Q: The target is inositol-1-monophosphatase: MPITSETLDAIAGLMRRAAKQEILPRFRALGESDVAEKTEASDLVTIADTAAERVIKAGIAEILPEALFIGEEGVAADPDLLSKLKDADVAVVVDPIDGTFNFAHGISAFGVMAAVVVNGETVAGLIYDPMGDDFMIAEKGGGAWLKRADGSSSRMSVAAPVPLEEMLGTASVAFMPQQNRTVLLGNMAKVRYAASYRAAAVEYRAFASGGSHFFTYFKLMPWDHLPGVLIGQEAGGYIARYDGSRYLPSHLDGGLLGAPDRESWEELRAKVFTL

The starting minibinder is: SRERVRRARERVEDLLERIAENYRRGRDREYRDNLRELHDVAKYGGLSSRYLLDVQDRLDRIFERSSDPLVHVRLHRFYKLVMIFLGFGDDDDR

Structure prediction before any mutation:
């Protein structure tokens, strides 16, 4: 069941409003208190994340009253929500703050992410950049679009394929066993540059805009990846789980690799991301 | 402060033991509740980042073969907390 452009615009406006009301006022808002800085920073993240999720949930109930709402905070509180995703006619999956490390440390690299899932498939993806006040938006089959604050838009496209030694990309080994980290870091010397921006919202922007040739992720929370995967695919990227299978909303593991085309994807799997 | 940290560490050790036992016995609700409490103790207990990395590694071993979606969610939340704390660093050695 396709969603209308009016519905997508309403969701985009809601994401912007939640960010302006609940996220930005708490960014770089550490006080002078006796509380340890790390605890205060973590509390500001939690407060902002929870408050933004509440605003977005309420707005989705008005825009799409039949939709199942899935947010990270809601799932943490109610274990049954995530299991309902595959059976829902319509669901909206939200990450109110993607890039919580950056947010907590005052680094201006985080985003608001939302995906619309219909009958177990992602049909729309939105990533709002609060710092730039712009969106990446995609509908399945409609391409990926950068929509600017002034209302202008332009079509997004992944980079053209290049030889392995010229590739730029994003990857993190932070959650891997030691032996895997050693192998993968060694293999990454085969590309020109690999880093983590510590925010999937930013990494998907780099990929979909043609600013990087690849990304990879190991832990696949749906609110972190459903929006960006659709946007990357609609920008012309080839994205698959490490075994080559299609990424679906029900998948929490199995790796995820994006590249400009299938040939680049296969070369990266064979020579760099060899897990 | 020192007393708070000591009590928090003792509670974490107790929770890890309970999590392992409840997981072995298939007590899904119990280990899920234990994981929720563990996150709160880690956030507010004044524990060092080095100790919390050890806790993270122990949780990974306990749930190595789990397909429970809520375990994935709660471990991910714990990872994000630890990463934030590591970035602030060494003043948490108390």
């Amino acid at each position: 069941m396709p969603i209308t452009s009016e519905t997508l615009d309403a969701i985009a406006g809601l994401m912007r409003r939640a960010a302006k009301q609940e996220i930005l006022p708490r960014f770089r808002a550490l006080g002078e208190s006796d509380v340890a800085e790390k605890t205060e920073a973590s509390d500001l993240v939690t407060i902002a994340d929870t408050a933004a999720e509440r605003v977005i949930k309420a707005g989705i109930a008005e825009i799409l009253p039949e939709a199942l709402f899935i947010g990270e905070e809601g799932v943490a509180a109610d274990p049954d929500l995530l299991s309902k995703l595959k059976d829902a006619d319509v669901a909206v999956v939200v990450d109110p703050i993607d890039g919580t490390f950056n947010f907590a440390h005052g680094i201006s690299a985080f985003g608001v992410m939302a995906a619309v899932v219909v009958n177990g498939e992602t049909v729309a993806g939105l990533i709002y950049d609060p710092m730039g006040d712009d969106f990446m938006i995609a509908e399945k089959g409609g391409g990926a679009w950068l929509k600017r604050a002034d209302g202008s838009s332009s079509r997004m496209s992944v980079a053209a394929p290049v030889p392995l030694e010229e590739m730029l990309g994003t990857a993190s080994v932070a959650f891997m066993p030691q032996q895997n980290r050693t192998v993968l870091l060694g293999n990454m010397a085969k590309v020109r540059y690999a880093a983590s921006y510590r925010a999937a919202a930013v990494e998907y922007r780099a990929f979909a805009s043609g600013g990087s040739h690849f990304f990879t992720y190991f832990k696949l929370m749906p609110w972190d990846h459903l929006p960006g995967v659709l946007i990357g695919q609609e920008a012309g990227g080839y994205i698959a789980r490490y075994d080559g299978s299609r990424y679906l909303p029900s998948h929490l593991d199995g790796g995820l690799l994006g590249a400009p085309d299938r040939e680049s994807w296969e070369e990266l799997r064979a020579k760099v991301f060899t897990l | 402060s020192r007393e708070r940290v000591r009590r928090a560490r003792e509670r974490v050790e107790d929770l890890l033991e309970r999590i392992a036992e409840n997981y072995r016995r298939g007590r899904d609700r119990e280990y899920r509740d234990n994981l929720r409490e563990l996150h709160d103790v880690a956030k507010y207990g004044g524990l060092s980042s080095r100790y919390l990395l050890d806790v993270q590694d122990r949780l990974d071993r306990i749930f190595e073969r789990s397909s429970d979606p809520l375990v994935h969610v709660r471990l991910h939340r714990f990872y994000k907390l630890v990463m934030i704390f590591l970035g602030f660093g060494d003043d948490d050695d108390r």

A: All structures and binding outcomes here are computational predictions, and none has been measured.

Q: What does F85W do in the binder's fourth helix?

A: Phe85 rests against the target's Lys38. With tryptophan, predicted affinity is lower, so the change is dropped. Trp85 keeps that contact and adds target Ser42, but binder Tyr44 loses its contact with target Thr39 and its hydrogen bond to Asp43. The larger ring may unsettle its surroundings.

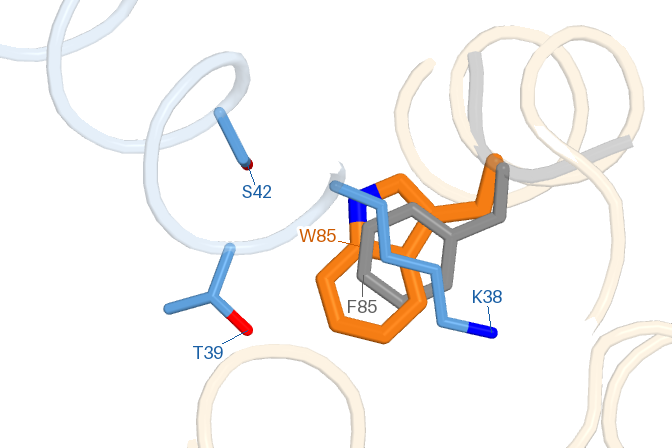
F85W beside target Lys38, Thr39 and Ser42, with the old side chain gray, the new one orange and target residues blue. These views use one predicted model apiece and draw its polar contacts as dashes; the discussion ignores those that don't recur across predictions.

Q: And L70Y, in the same helix?

A: Leu70 touches target Pro79. The change is predicted to be helpful, and this candidate becomes the parent sequence. Tyr70 still meets Pro79, while also lying against target Ala76 and hydrogen-bonding to its backbone. Binder Arg77 gains a salt bridge to target Glu72. Tyrosine probably suits this spot by combining a broad ring with a hydroxyl.

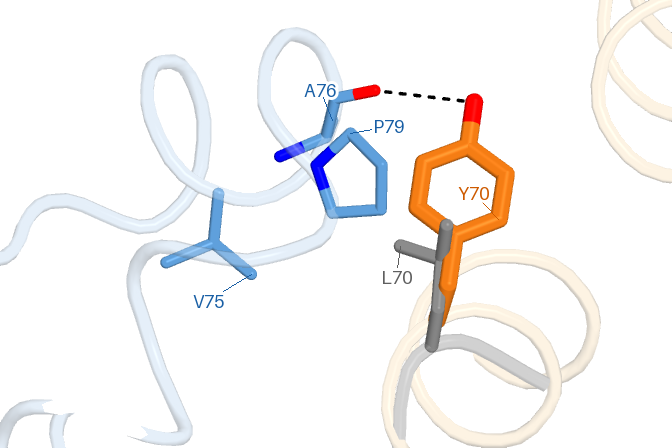
L70Y with target Val75, Ala76 and Pro79.

Q: What about R74M, one turn along?

A: Arg74 hydrogen-bonds to the backbone of target Ala76. Predicted affinity is higher with methionine, which is carried forward. Met74 trades the bond for nonpolar contact with Ala76, plausibly a better match for alanine's methyl group than a charged side chain.

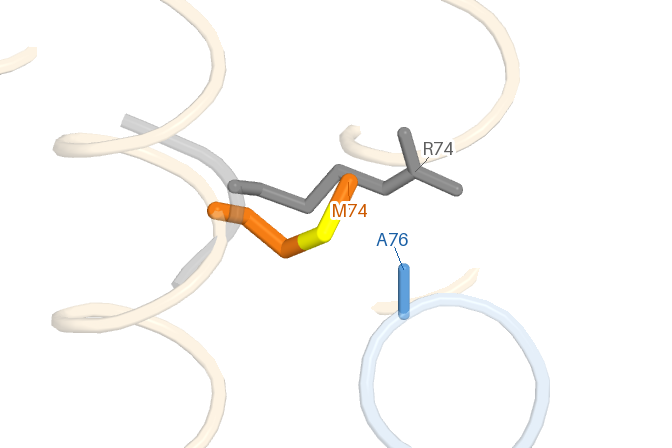
R74M with target Ala76.

Q: How does K80Y fare, further down that helix?

A: Lys80 forms a salt bridge with target Glu72. Replacing it is predicted to be very harmful, so lysine stays. Tyr80 only grazes target Thr100 and Phe175, and binder Leu47, Arg77 and Ile84 lose contacts too. A neutral ring apparently cannot make up for the lost charge pair.

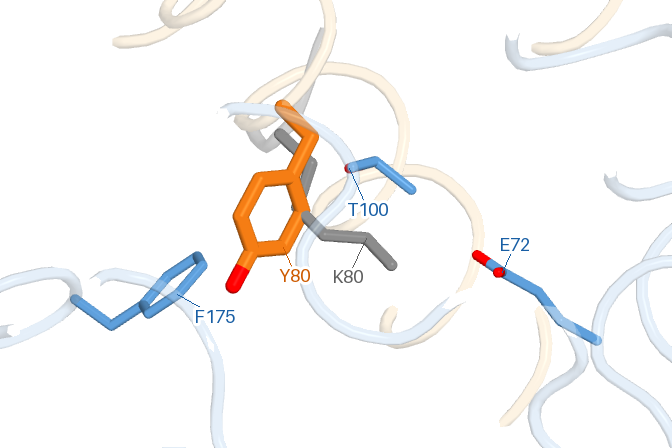
K80Y with target Glu72, Thr100 and Phe175.

Q: And Y79F, next door?

A: Tyr79 lies against target Ala174 and Phe175. Predicted affinity is about the same, and the parent sequence stands. Phe79 meets the same residues, suggesting that the hydroxyl adds little.

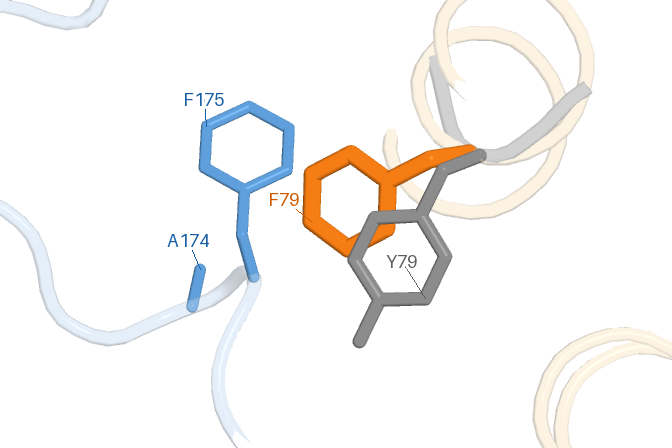
Y79F with target Ala174 and Phe175.

Q: What happens with Y70A?

A: Tyr70 contacts target Ala76 and Pro79 and bonds to the Ala76 backbone. This candidate has lower predicted affinity and is set aside. Ala70 reaches only Pro79. Among other shifts, binder Met74 loses touch with Ala76, and binder Arg77 loses its bridge to target Glu72. The tyrosine may therefore support its neighbors as well.

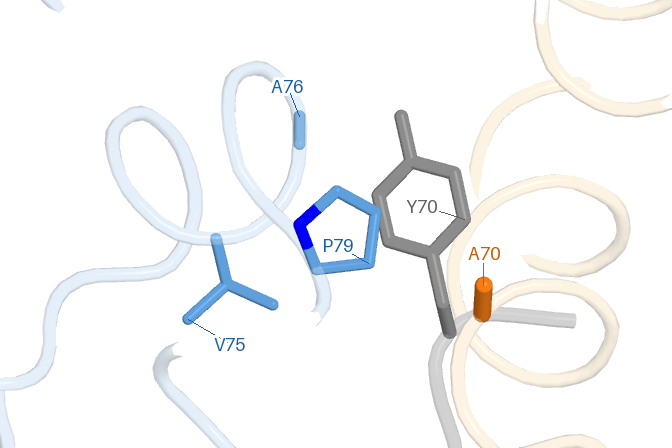
Y70A with target Val75, Ala76 and Pro79.

Q: What of R77Y, in the middle of the fourth helix?

A: Arg77 forms salt bridges with target Glu72 and Glu73 and touches Ala76. Predicted affinity is far lower with tyrosine, so arginine remains. Tyr77 contacts Glu72 and Ala76 and hydrogen-bonds to the Glu72 backbone, but the salt bridges vanish, as does binder Tyr70's hydrogen bond. This acidic patch seems to need a positive partner.

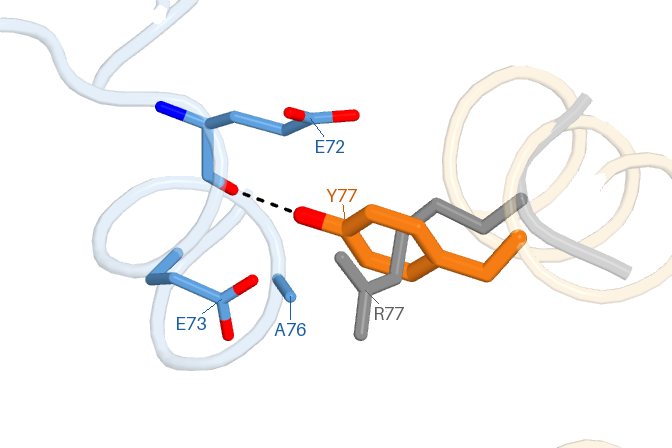
R77Y with target Glu72, Glu73 and Ala76.

Q: How about M83N, later in that helix?

A: Met83 just brushes target Phe101. The change is predicted to be harmless, but brings no clear gain and is not kept. Asn83 only skims target Phe101, Ala174 and Phe175, so the position probably contributes little.

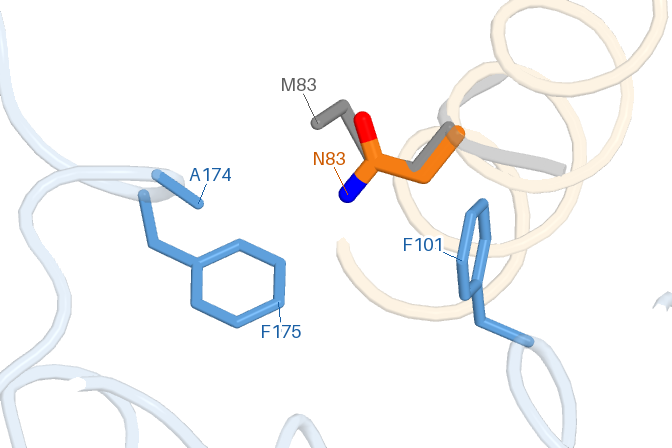
M83N with target Phe101, Ala174 and Phe175.

Q: What does the adjacent change I84Y do?

A: Ile84 nestles among target Thr100, Phe101 and Ala104, with a backbone hydrogen bond to His105. Tyrosine is predicted to be harmful and is not adopted. Of those partners it keeps only Ala104, reaching instead to bond with the backbones of target Ala41 and Ser42. The ring may be too long for isoleucine's niche.

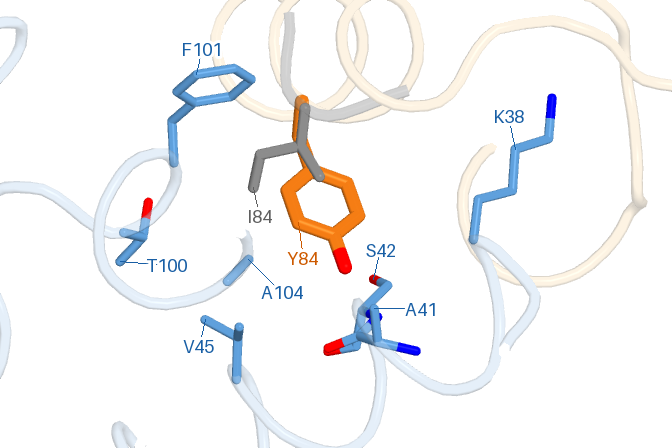
I84Y with target Ala41, Ser42, Thr100, Phe101 and Ala104.

Q: And I84W?

A: The starting point is again Ile84, against target Thr100, Phe101 and Ala104. Predicted affinity is lower, leaving the parent sequence unchanged. Trp84 retains those contacts, adds target Ala41, Ser42 and Val45, and bonds to the Lys38 backbone, but the bond to target His105 is gone. Fit may matter more here than breadth of contact.

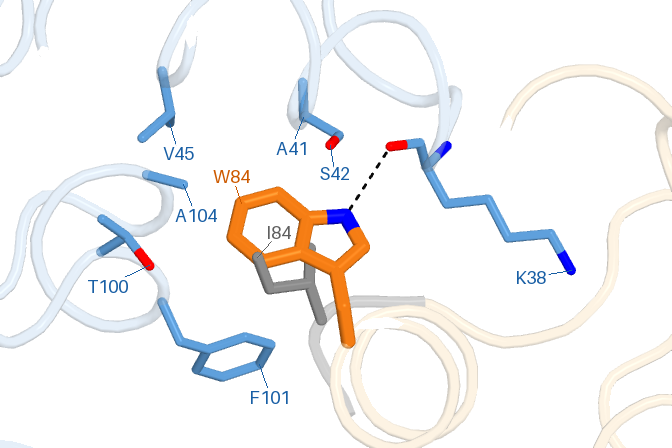
I84W with target Lys38, Ala41, Ser42, Val45, Thr100, Phe101 and Ala104.

Q: What about K43Q, in the binder's second helix?

A: Lys43 forms a salt bridge with target Asp43, touches Ser42 and hydrogen-bonds to Thr46. Glutamine gives higher predicted affinity and joins the parent sequence. Gln43 gives up the salt bridge, keeps the Thr46 bond, and hydrogen-bonds to both the side chain and backbone of Ser42. An amide can donate and accept hydrogen bonds, which likely suits these hydroxyl-bearing residues.

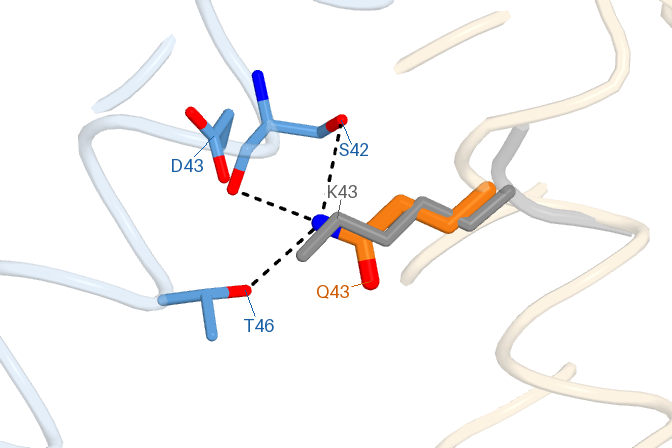
K43Q with target Ser42, Asp43 and Thr46.

Q: How does Y70R compare with that parent sequence?

A: Tyr70 still sits against target Ala76 and Pro79, bonded to the Ala76 backbone. The change is predicted to be harmful, so tyrosine stays. Arg70 keeps Pro79 and gains a salt bridge with target Asp80, yet both it and binder Met74 lose Ala76. The new charge pair seems a poor exchange for that close fit.

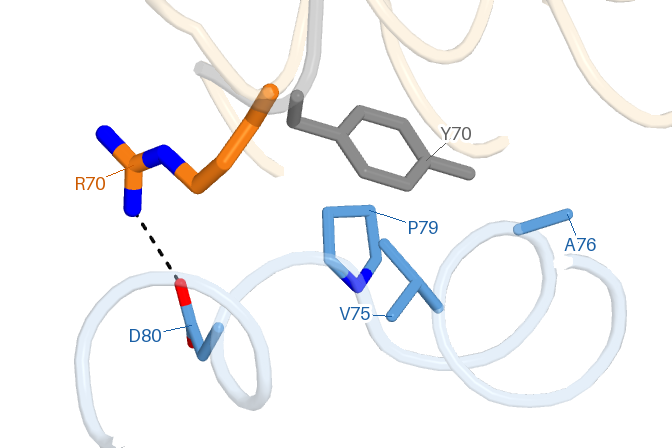
Y70R with target Val75, Ala76, Pro79 and Asp80.

Q: And H72N, early in the fourth helix?

A: His72 leans on target Leu252. Predicted affinity is essentially unchanged, and histidine is retained. Asn72 makes the same contact, so the ring appears dispensable.

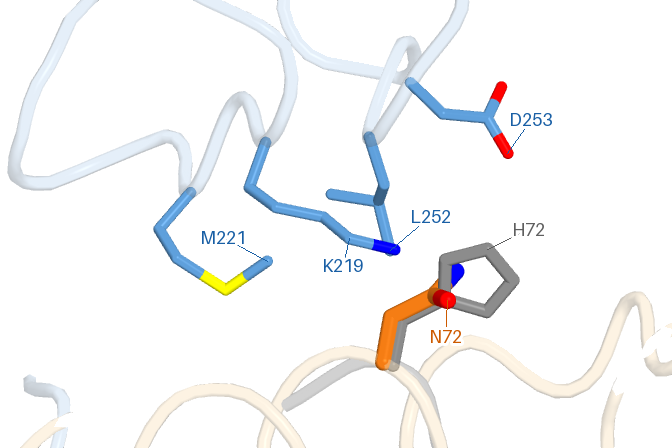
H72N with target Lys219, Met221, Leu252 and Asp253.

Q: What comes of I84R?

A: Ile84 contacts target Thr100, Phe101 and Ala104 and has its backbone bond to His105. This candidate's predicted affinity is much lower, and it is discarded. Arg84 hydrogen-bonds to target Ser42 and touches Val45 and Ala104, but loses the other partners. Binder Tyr44 also loses its bond to target Asp43. A long, charged side chain is probably costly in this largely nonpolar niche.

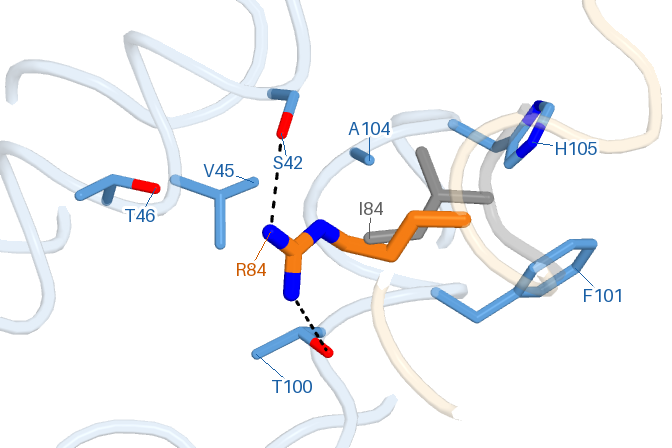
I84R with target Ser42, Val45, Thr100, Phe101, Ala104 and His105.

Q: What does F88L do, toward the end of the fourth helix?

A: Phe88 spans target Glu37, Lys38, Ala41 and His105. With leucine, predicted affinity is lower, so phenylalanine is kept. Leu88 reaches only Lys38 and His105, suggesting that it is too small to cover this surface.

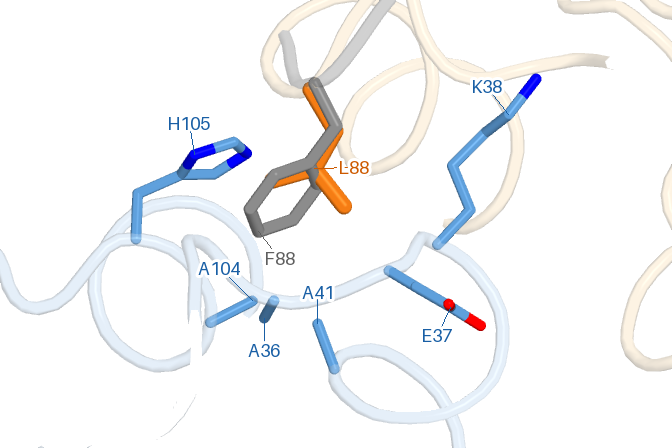
F88L with target Glu37, Lys38, Ala41 and His105.

Q: Which candidate is best overall?

A: It is K43Q+L70Y+R74M, with a confidently modelled interface and far higher predicted affinity than the starting design.

Its sequence is: SRERVRRARERVEDLLERIAENYRRGRDREYRDNLRELHDVAQYGGLSSRYLLDVQDRLDRIFERSSDPYVHVMLHRFYKLVMIFLGFGDDDDR

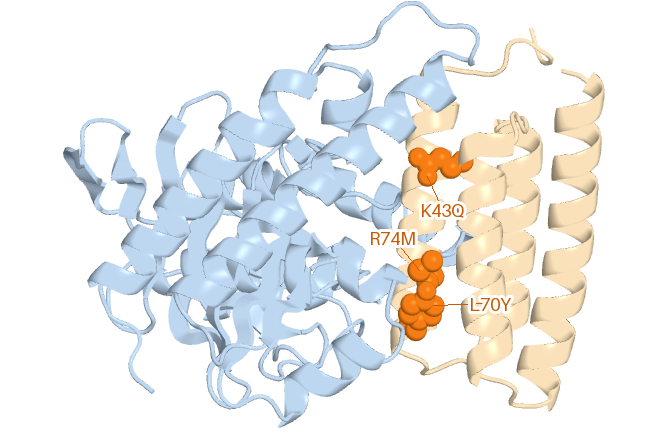
The final complex, with the target pale blue, the binder pale orange and the side chains of K43Q+L70Y+R74M as orange spheres.

Q: What does this target want from a binder?

A: The predictions favor an interface carried mainly by the binder's fourth helix, with positive charges at Arg77 and Lys80 facing the target's acidic Glu72 and Glu73 patch. Around target Ala76 and Pro79, they favor the ring and hydroxyl of binder Tyr70 beside nonpolar Met74. Further along, they prefer compact, hydrophobic Ile84 and phenylalanines at binder positions 85 and 88. On the second helix, the neutral amide of Gln43 suits target Ser42 and Thr46. Binder positions 72, 79 and 83 tolerate the replacements tried.

The predictions argue against tyrosine at binder positions 77 or 80, bulky or charged residues at 84, alanine or arginine at 70, tryptophan at 85 and leucine at 88.